Student: What is the target, and where is its site?

Tutor: It is a phosphopantetheine-binding protein from an unclassified Streptomyces, possibly just one domain of it. The site is mostly helical, with hydrophobic side chains, small polar ones and several acids.

Student: Here is the target sequence: MTTMNATKVDAAALPELIASFYRETLGDEGLDTSSDFFEAGGDSLSAFRITARLQEAIGIEVAVALVFTYPSPEDLATVVAEDLEALEDTTDPKDTADTADTTDDTDLKGTADLKDTADADRL

And here is the starting minibinder, of 83 residues: SPAEAIETLILKTVGDYVYLIVRAIAKYDIDSDEEFERLIEEGVEEAVKIVGEEYRDEIRNFMRRQLVLFRKAYRARKRAAAQ

Computed backbone of the complex, before any changes:
Amino acid sequence: MTTMNATKVDAAALPELIASFYRETLGDEGLDTSSDFFEAGGDSLSAFRITARLQEAIGIEVAVALVFTYPSPEDLATVVAEDLEALEDTTDPKDTADTADTTDDTDLKGTADLKDTADADRL
Amino acid sequence: SPAEAIETLILKTVGDYVYLIVRAIAKYDIDSDEEFERLIEEGVEEAVKIVGEEYRDEIRNFMRRQLVLFRKAYRARKRAAAQ
């Protein structure tokens, strides 16, 4: 049960639907399902505009943080499709979890600031 | 309108700090509840400096909702990758 077989047509349409919202919101008709939101000039406001349009189209909440984490339409569509399947079905695809934390390797944030962390990751 | 201007400022400011927090969590694999909550409060404090103290609860609620949803997805994908 790792696929969205019951609504394949709807799930298969999500990458291109999201790409169309990228093109309209970011003003670049060349963007496609593999385009990177940030490379295309996306920012916080455009992310909210894109997710608002997507929420209107599919009827479920889409957090703007998911656009930041999965910045191509095809990656975002994968995460959103999983949420759509969970909402339409009472069957939980995952009811077994080992641990809430992975390790004690989580750094304390006391000395690092958010700006330095993001800059180092972006190049 | 003034109401639209403040809403836009809230959205932009919260979104900017959500982005920074998301990147920090992913880069340093931050998974403890304590550090997650601390990052949210740091983002709230910075956003309040820009938007205004009267919007603190709205800022916190909005920022937290975004980051809770992200953390759920992040943990699910991390668990899948570990298999």

Tutor: All the structures and outcomes here are model predictions, untested by experiment. Replacements are always in the binder, and each mutant is compared with the baseline, the best design so far.

Student: If Y19V/V22M/Y28N were the only difference from the baseline, would binding remain the same?

Tutor: No, it is predicted to fall sharply. On the binder's first helix, Y19 lies against target F38 and F68, and V22 against target A65, while Y28 has no steady partner. The mutant cannot be placed reliably. Losing an aromatic ring or crowding the alanine could each contribute.

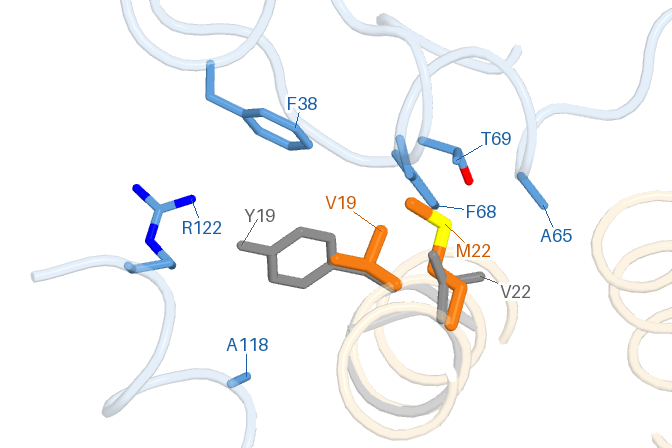
Y19V and V22M near target F38, A65, F68 and T69, with old side chains in gray, new ones in orange and target residues in blue. Only one of the repeated predictions is pictured each time, with dashes for its possible hydrogen bonds; the text follows the consensus of the predictions, so the two can differ.

Student: What is the expected binding outcome of Y19I/R65N/K78G?

Tutor: Probably diminished binding. I19 keeps target F68 but loses F38. On the third helix, the short, neutral N65 gives up arginine's salt bridge to target E61. Position 78 has no steady contact either way. The binder shifts and its R77 pairs with target E82, apparently without making up the losses.

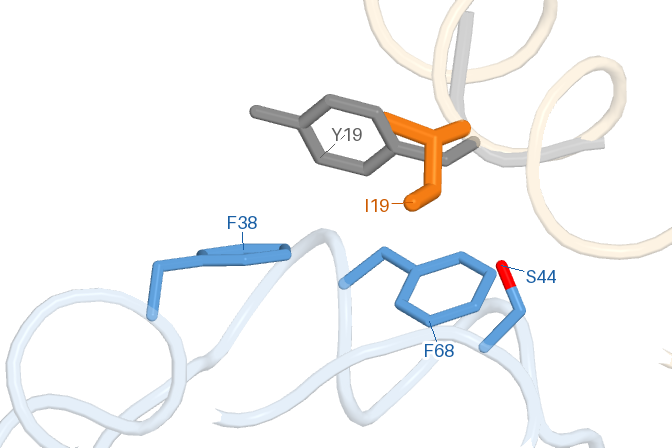
Y19I beside target F38, S44 and F68.

Student: How would you describe the impact of G15N/E35D/R77N on binding?

Tutor: Negative, most likely, and no dependable pose emerges. Binder G15 grazes target S44, F48 and F68, so asparagine may not fit there. Binder R77 rests on target Y70 and V79, which a shorter side chain may struggle to reach. Position 35, on the second helix, has no steady contact to lose.

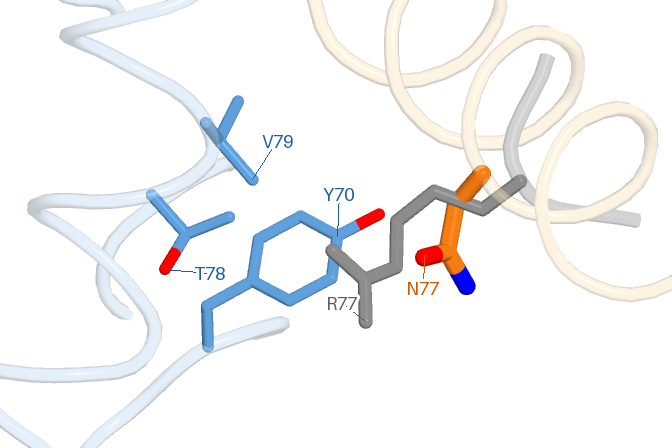
R77N near target Y70, T78 and V79.

Student: Predict the consequence of L11R/K27Q/E35Q for target engagement.

Tutor: Probably weaker engagement. Of these binder residues, only L11 holds a steady contact, with target F48. Arginine may suit that ring less well than leucine, but the mutant's placement is too uncertain to confirm this.

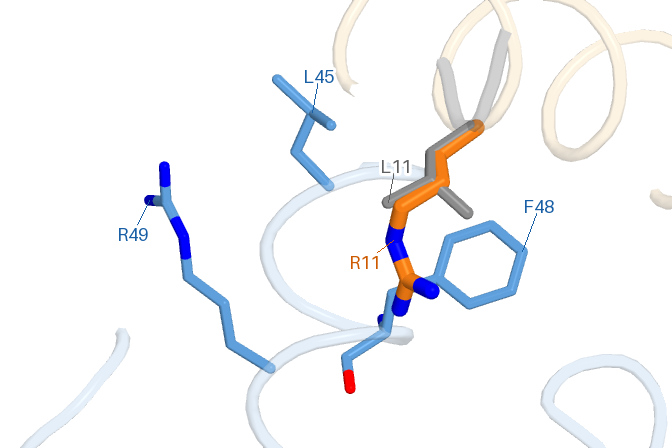
L11R near target L45, F48 and R49.

Student: How would K12T/G15A/R23E change the binder's engagement with the target?

Tutor: It is predicted to weaken engagement. Binder K12 lies on target L45, whereas T12 meets S44 instead. A15 presses on target S44, F48 and F68, which glycine only brushes, and position 23 stays out of contact. The binder sits differently, so the added methyl group may be acting as a wedge.

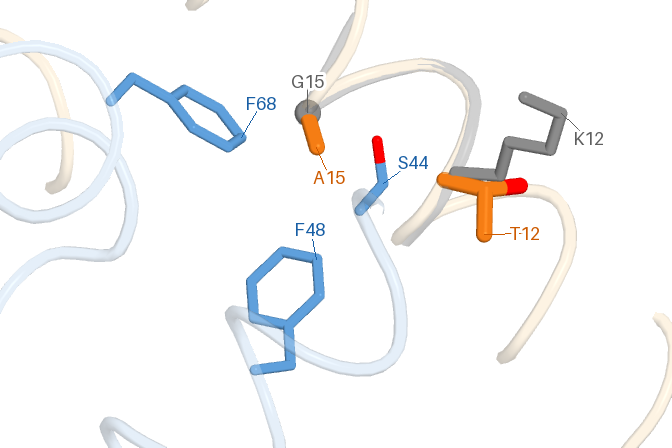
G15A and K12T beside target S44, F48 and F68.

Student: Would Y19W/L20I/Q66I make the binder better?

Tutor: Probably not; it looks much worse, with no trustworthy pose. Binder Q66, on the third helix, touches target V64 and hydrogen-bonds to its backbone, which isoleucine's side chain cannot do. Tryptophan may also be too bulky for Y19's place against target F38 and F68. Binder L20 has no steady partner.

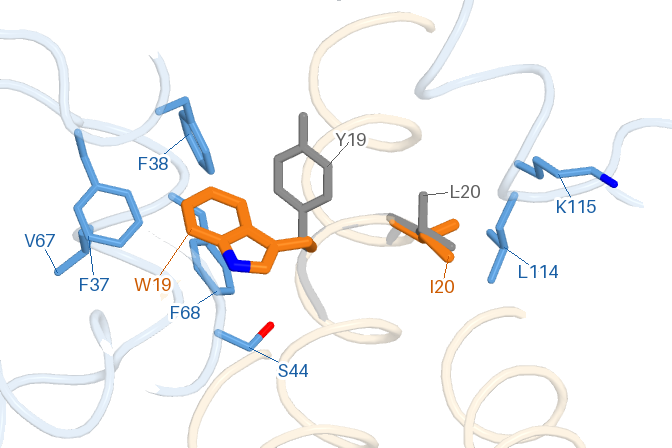
Y19W and L20I near target F37, F38, S44 and F68.

Student: If A24G/Q66F/R77D were the only difference from the baseline, would binding remain the same?

Tutor: No, a large drop is expected, and the arrangement is unresolved. F66 cannot supply the hydrogen bond to target V64, and D77 swaps a long positive side chain for a short acid near an acidic region. Glycine at 24, outside the contacts, could loosen the first helix.

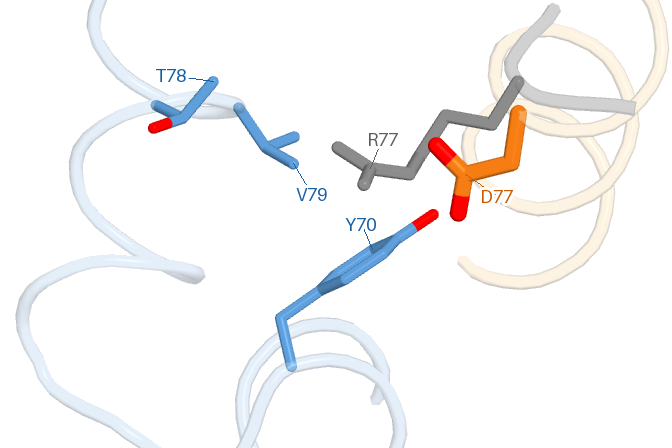
R77D near target Y70, T78 and V79.

Student: What is the expected binding outcome of D29E/E35M/E42N?

Tutor: Probably diminished binding. Position 29 is in a binder loop, and 35 and 42 are on the second helix. None touches the target steadily before or after. The pose moves, but the contacts don't explain the decline.

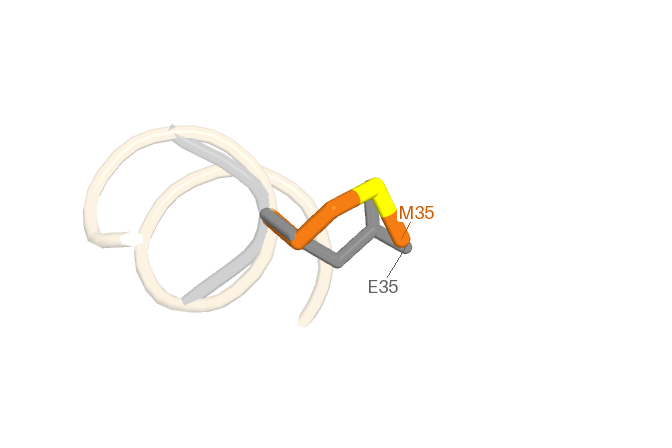
E35M, with no target residue close enough to be drawn.

Student: How would you describe the impact of T8I/L11K/F70W on binding?

Tutor: Strongly positive, most likely, so this becomes the baseline. I8 offers target L45 a more hydrophobic partner than threonine. K11 keeps leucine's contact with target F48, presumably through its hydrocarbon stem. On the third helix, F70 touches target A65 and T69; W70 lies on A65 and L66 and hydrogen-bonds to T69, using a ring NH that phenylalanine lacks. The binder shifts, and its R77 gains a salt bridge to target E82. The tryptophan is an appealing explanation, but the three replacements come together.

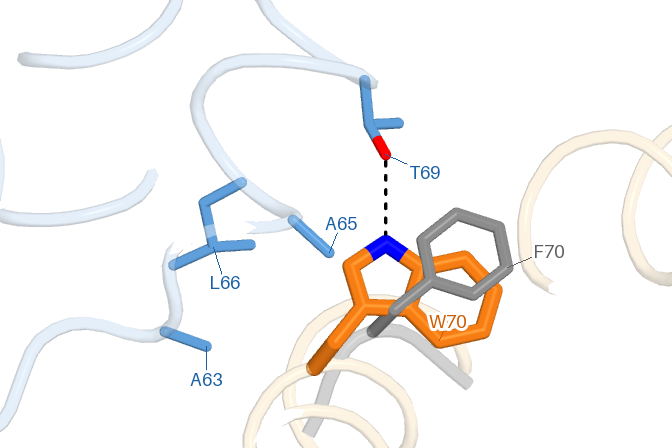
F70W beside target A63, A65, L66 and T69.

Student: Predict the consequence of K12R/L69M/Y74F for target engagement.

Tutor: Probably no real change in engagement, so the baseline stays. R12 keeps target L45 and adds a salt bridge to D43. M69 extends leucine's contact from target E61 to A63. F74 settles on target T69, whereas tyrosine only skims Y70. With a shift in pose, binder V22 also meets target A65. Extra contacts evidently need not improve the prediction.

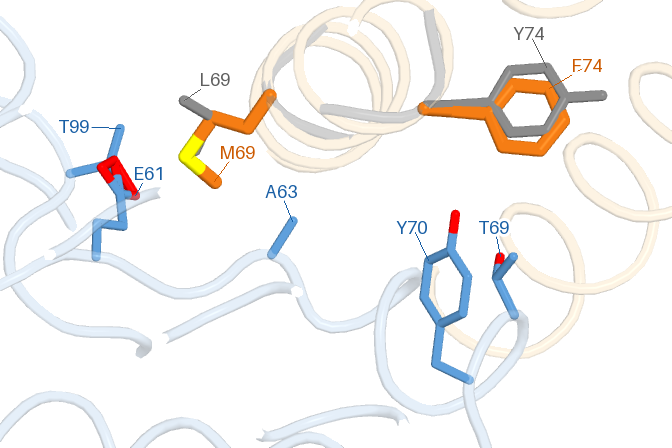
L69M and Y74F near target E61, A63, T69 and Y70.

Student: How would I8Y/Y19V/Q66W change the binder's engagement with the target?

Tutor: It is predicted to weaken engagement greatly. Y8 still meets target L45, and V19 still meets F38 and F68. But W66 trades glutamine's contact with target F48 and hydrogen bond to V64 for packing against S44, V64 and F68. The binder moves, its D16 loses a backbone hydrogen bond to target S44, and its V18 leaves target A65. The bulky ring plausibly displaces these neighbours.

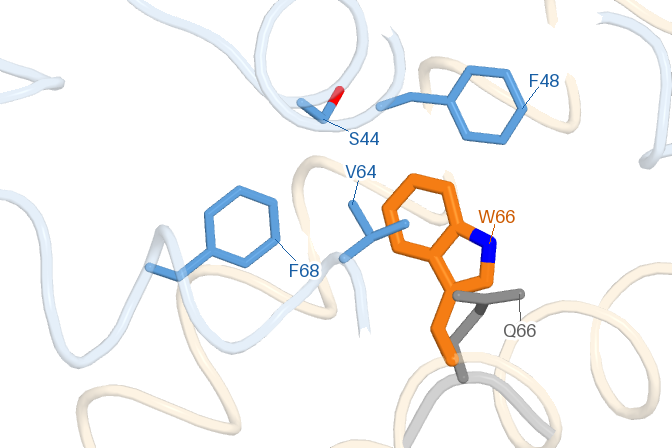
Q66W beside target S44, F48, V64 and F68.

Student: Would G15N/V18W/A73M make the binder better?

Tutor: Probably not; it looks far worse and has no reliable placement. All three side chains grow where the target is already close: G15 by its S44, F48 and F68, V18 against its A65 and F68, and A73 by its L66, V79 and D83. Crowding is a reasonable guess.

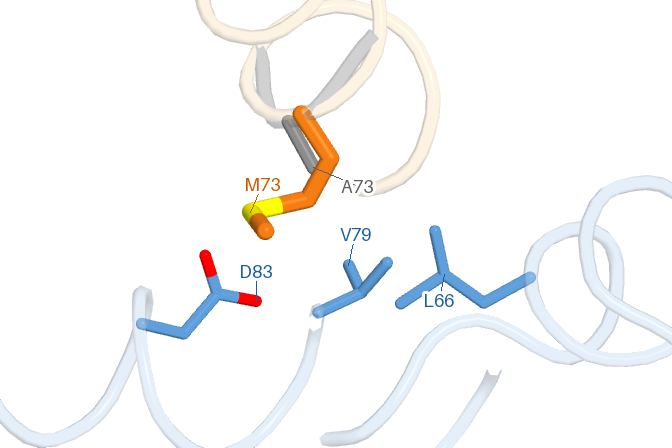
A73M near target L66, V79 and D83.

Student: If L20E/A26R/F62L were the only difference from the baseline, would binding remain the same?

Tutor: No, it is predicted to increase, and this is the new baseline. On the first helix, R26 reaches target T69, which alanine does not, while position 20 remains without a steady partner. On the third, L62 keeps phenylalanine's contact with target F48. The pose adjusts, and binder K12 leaves target L45. Longer reach at 26 or an easier fit at 62 could account for the gain.

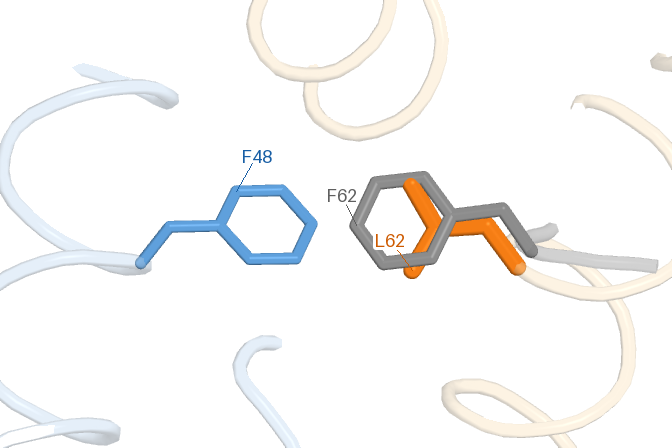
F62L beside target F48.

Student: What is the expected binding outcome of R26K/W70F/A73L?

Tutor: Probably diminished binding. K26 still touches target T69, and L73 adds target D83 to alanine's contact with L66. Binder V22 gains target A65 as the pose shifts. F70, however, keeps only target A65, losing L66 and the hydrogen bond to T69. That supports a role for tryptophan, though leucine against an acid may also cost something.

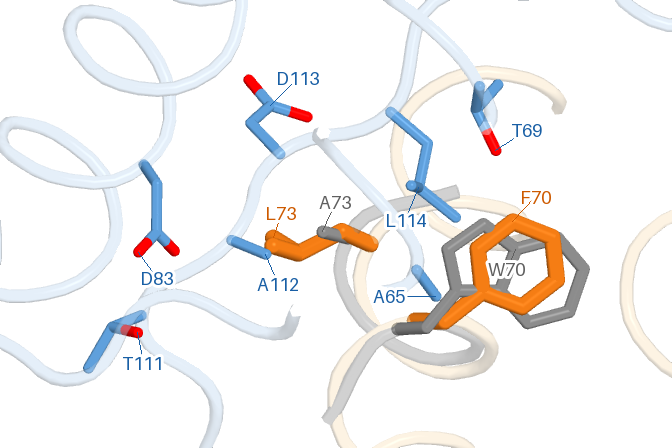
W70F and A73L near target A65, T69 and D83.

Student: How would you describe the impact of I8L/D16F/L62Q on binding?

Tutor: Strongly negative, most likely. L8 loses target L45, and the polar Q62 loses target F48. Binder D16 hydrogen-bonds to target S44 in two ways, one involving backbone, whereas F16 hardly reaches it. The binder shifts, with its R65 no longer packing against target E61, nor its Q66 against target F48. Hydrophobic and polar anchors seem to go together.

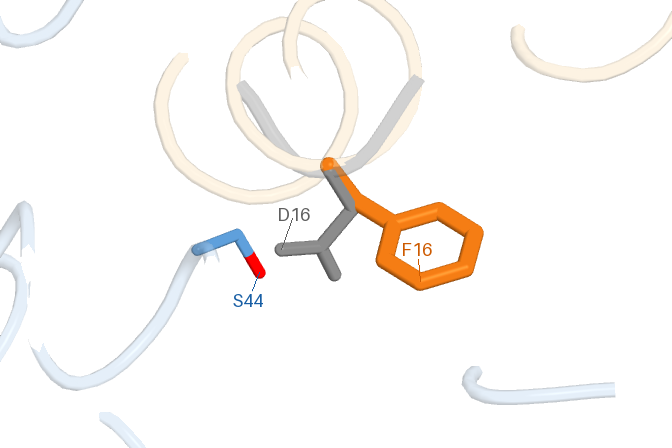
D16F beside target S44.

Student: Predict the consequence of V22P/L62F/Y74Q for target engagement.

Tutor: Probably much weaker engagement, with no credible pose. Binder V22 and Y74 make only glancing contacts, with target A65 and T69 and with target Y70, respectively. Phenylalanine at 62 meets target F48 in earlier baselines. That leaves proline the main suspect, since it lacks a backbone NH and could kink the first helix.

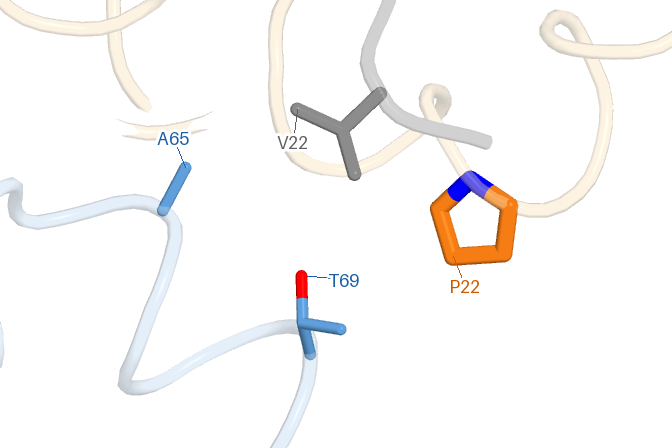
V22P near target A65 and T69.

Student: How would L62V/W70Q/Y74F change the binder's engagement with the target?

Tutor: It is expected to weaken engagement severely, leaving the pose uncertain. Valine has less reach than leucine toward target F48. Glutamine can form hydrogen bonds but lacks tryptophan's broad face for target A65 and L66. F74 appears earlier in a mutant with little predicted change, making it less suspect.

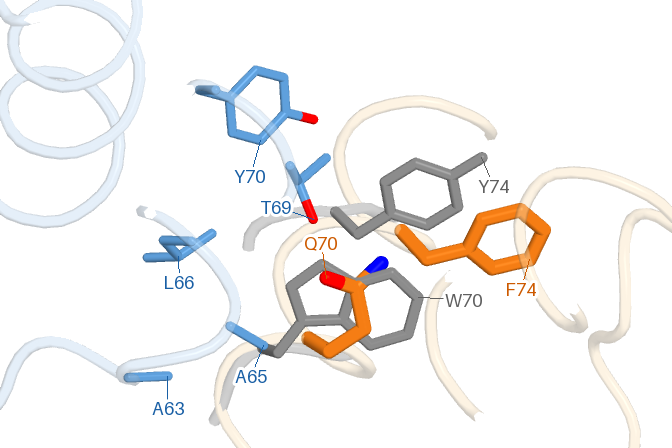
W70Q and Y74F near target A65, L66, T69 and Y70.

Student: Would G15H/D16Y/W70T make the binder better?

Tutor: Probably not; it looks far worse, and its position cannot be pinned down. Histidine brings a ring into glycine's tight space, tyrosine removes the carboxylate facing target S44, and threonine is probably too small to cover target A65 and L66. Any of these could be responsible.

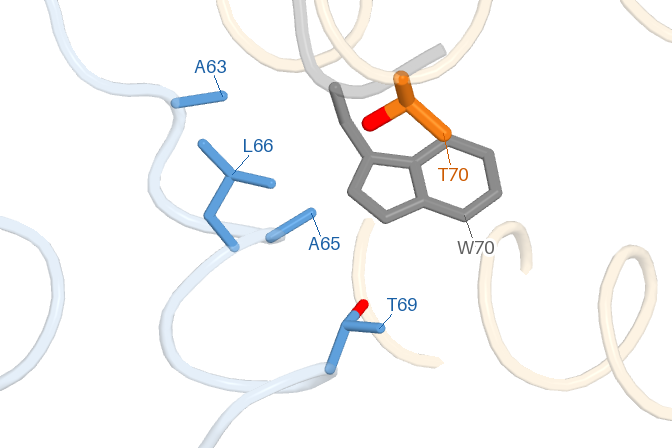
W70T near target A63, A65, L66 and T69.

Student: If K11L/E20L/R26M were the only difference from the baseline, would binding remain the same?

Tutor: Yes, it is predicted to stay about the same, so the baseline holds. L11 touches target L45 and F48 just as lysine does, and M26 takes over arginine's contact with target T69, suggesting that neither position needs a charge. L20 brushes L114, T117 and A118 in the target's tail. As the pose shifts, binder I21 and E42 meet target L114 and binder K12 regains target L45, with no evident benefit.

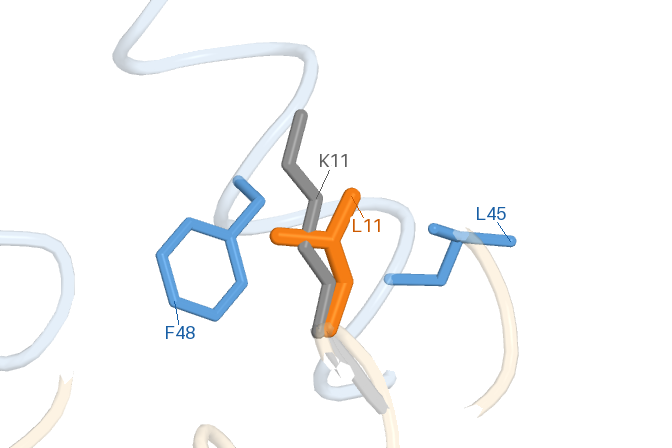
K11L beside target L45 and F48.

Student: Which design is best overall?

Tutor: The one carrying T8I/L11K/F70W and L20E/A26R/F62L. Its interface is modelled with confidence, and it is predicted to bind far better than the start.

Its sequence is: SPAEAIEILIKKTVGDYVYEIVRAIRKYDIDSDEEFERLIEEGVEEAVKIVGEEYRDEIRNLMRRQLVLWRKAYRARKRAAAQ

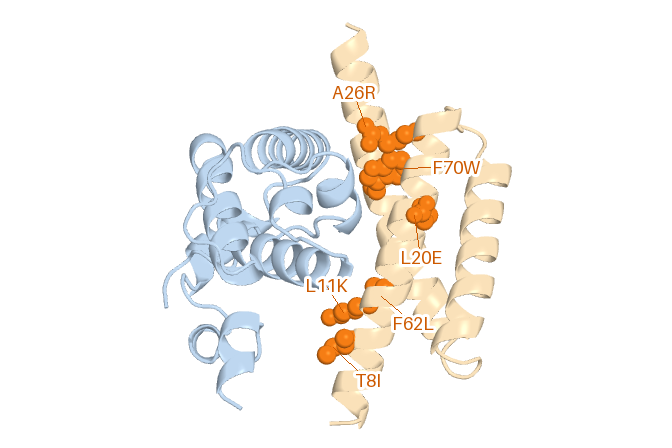
The final complex, with the target in pale blue, the binder in pale orange and side chains that differ from the start as orange spheres.

Student: So what does this target want from a binder?

Tutor: The predictions favor two helices laying hydrocarbon across its hydrophobic patches, with a few precise polar contacts. Since the replacements come in groups, each single preference is an inference.

On the first helix, they favor isoleucine at 8 and lysine or leucine at 11 for target L45 and F48, glycine at 15, and aspartate at 16 for target S44. V18 and Y19 cover target A65, F68 and F38, and a long side chain at 26 reaches target T69.

On the third, they favor leucine at 62 for target F48, arginine at 65 for target E61, and glutamine at 66 for the backbone of target V64. Leucine or methionine at 69 lies along target E61 and A63. Tryptophan at 70 covers target A65 and L66 while bonding to T69, alanine suits 73, and arginine at 77 reaches target Y70 and V79.

They disfavor added bulk at 15, 18 and 73, hydrophobic substitutes for D16 or Q66, smaller side chains at 70 or 77, giving up Y19, and proline within the first helix.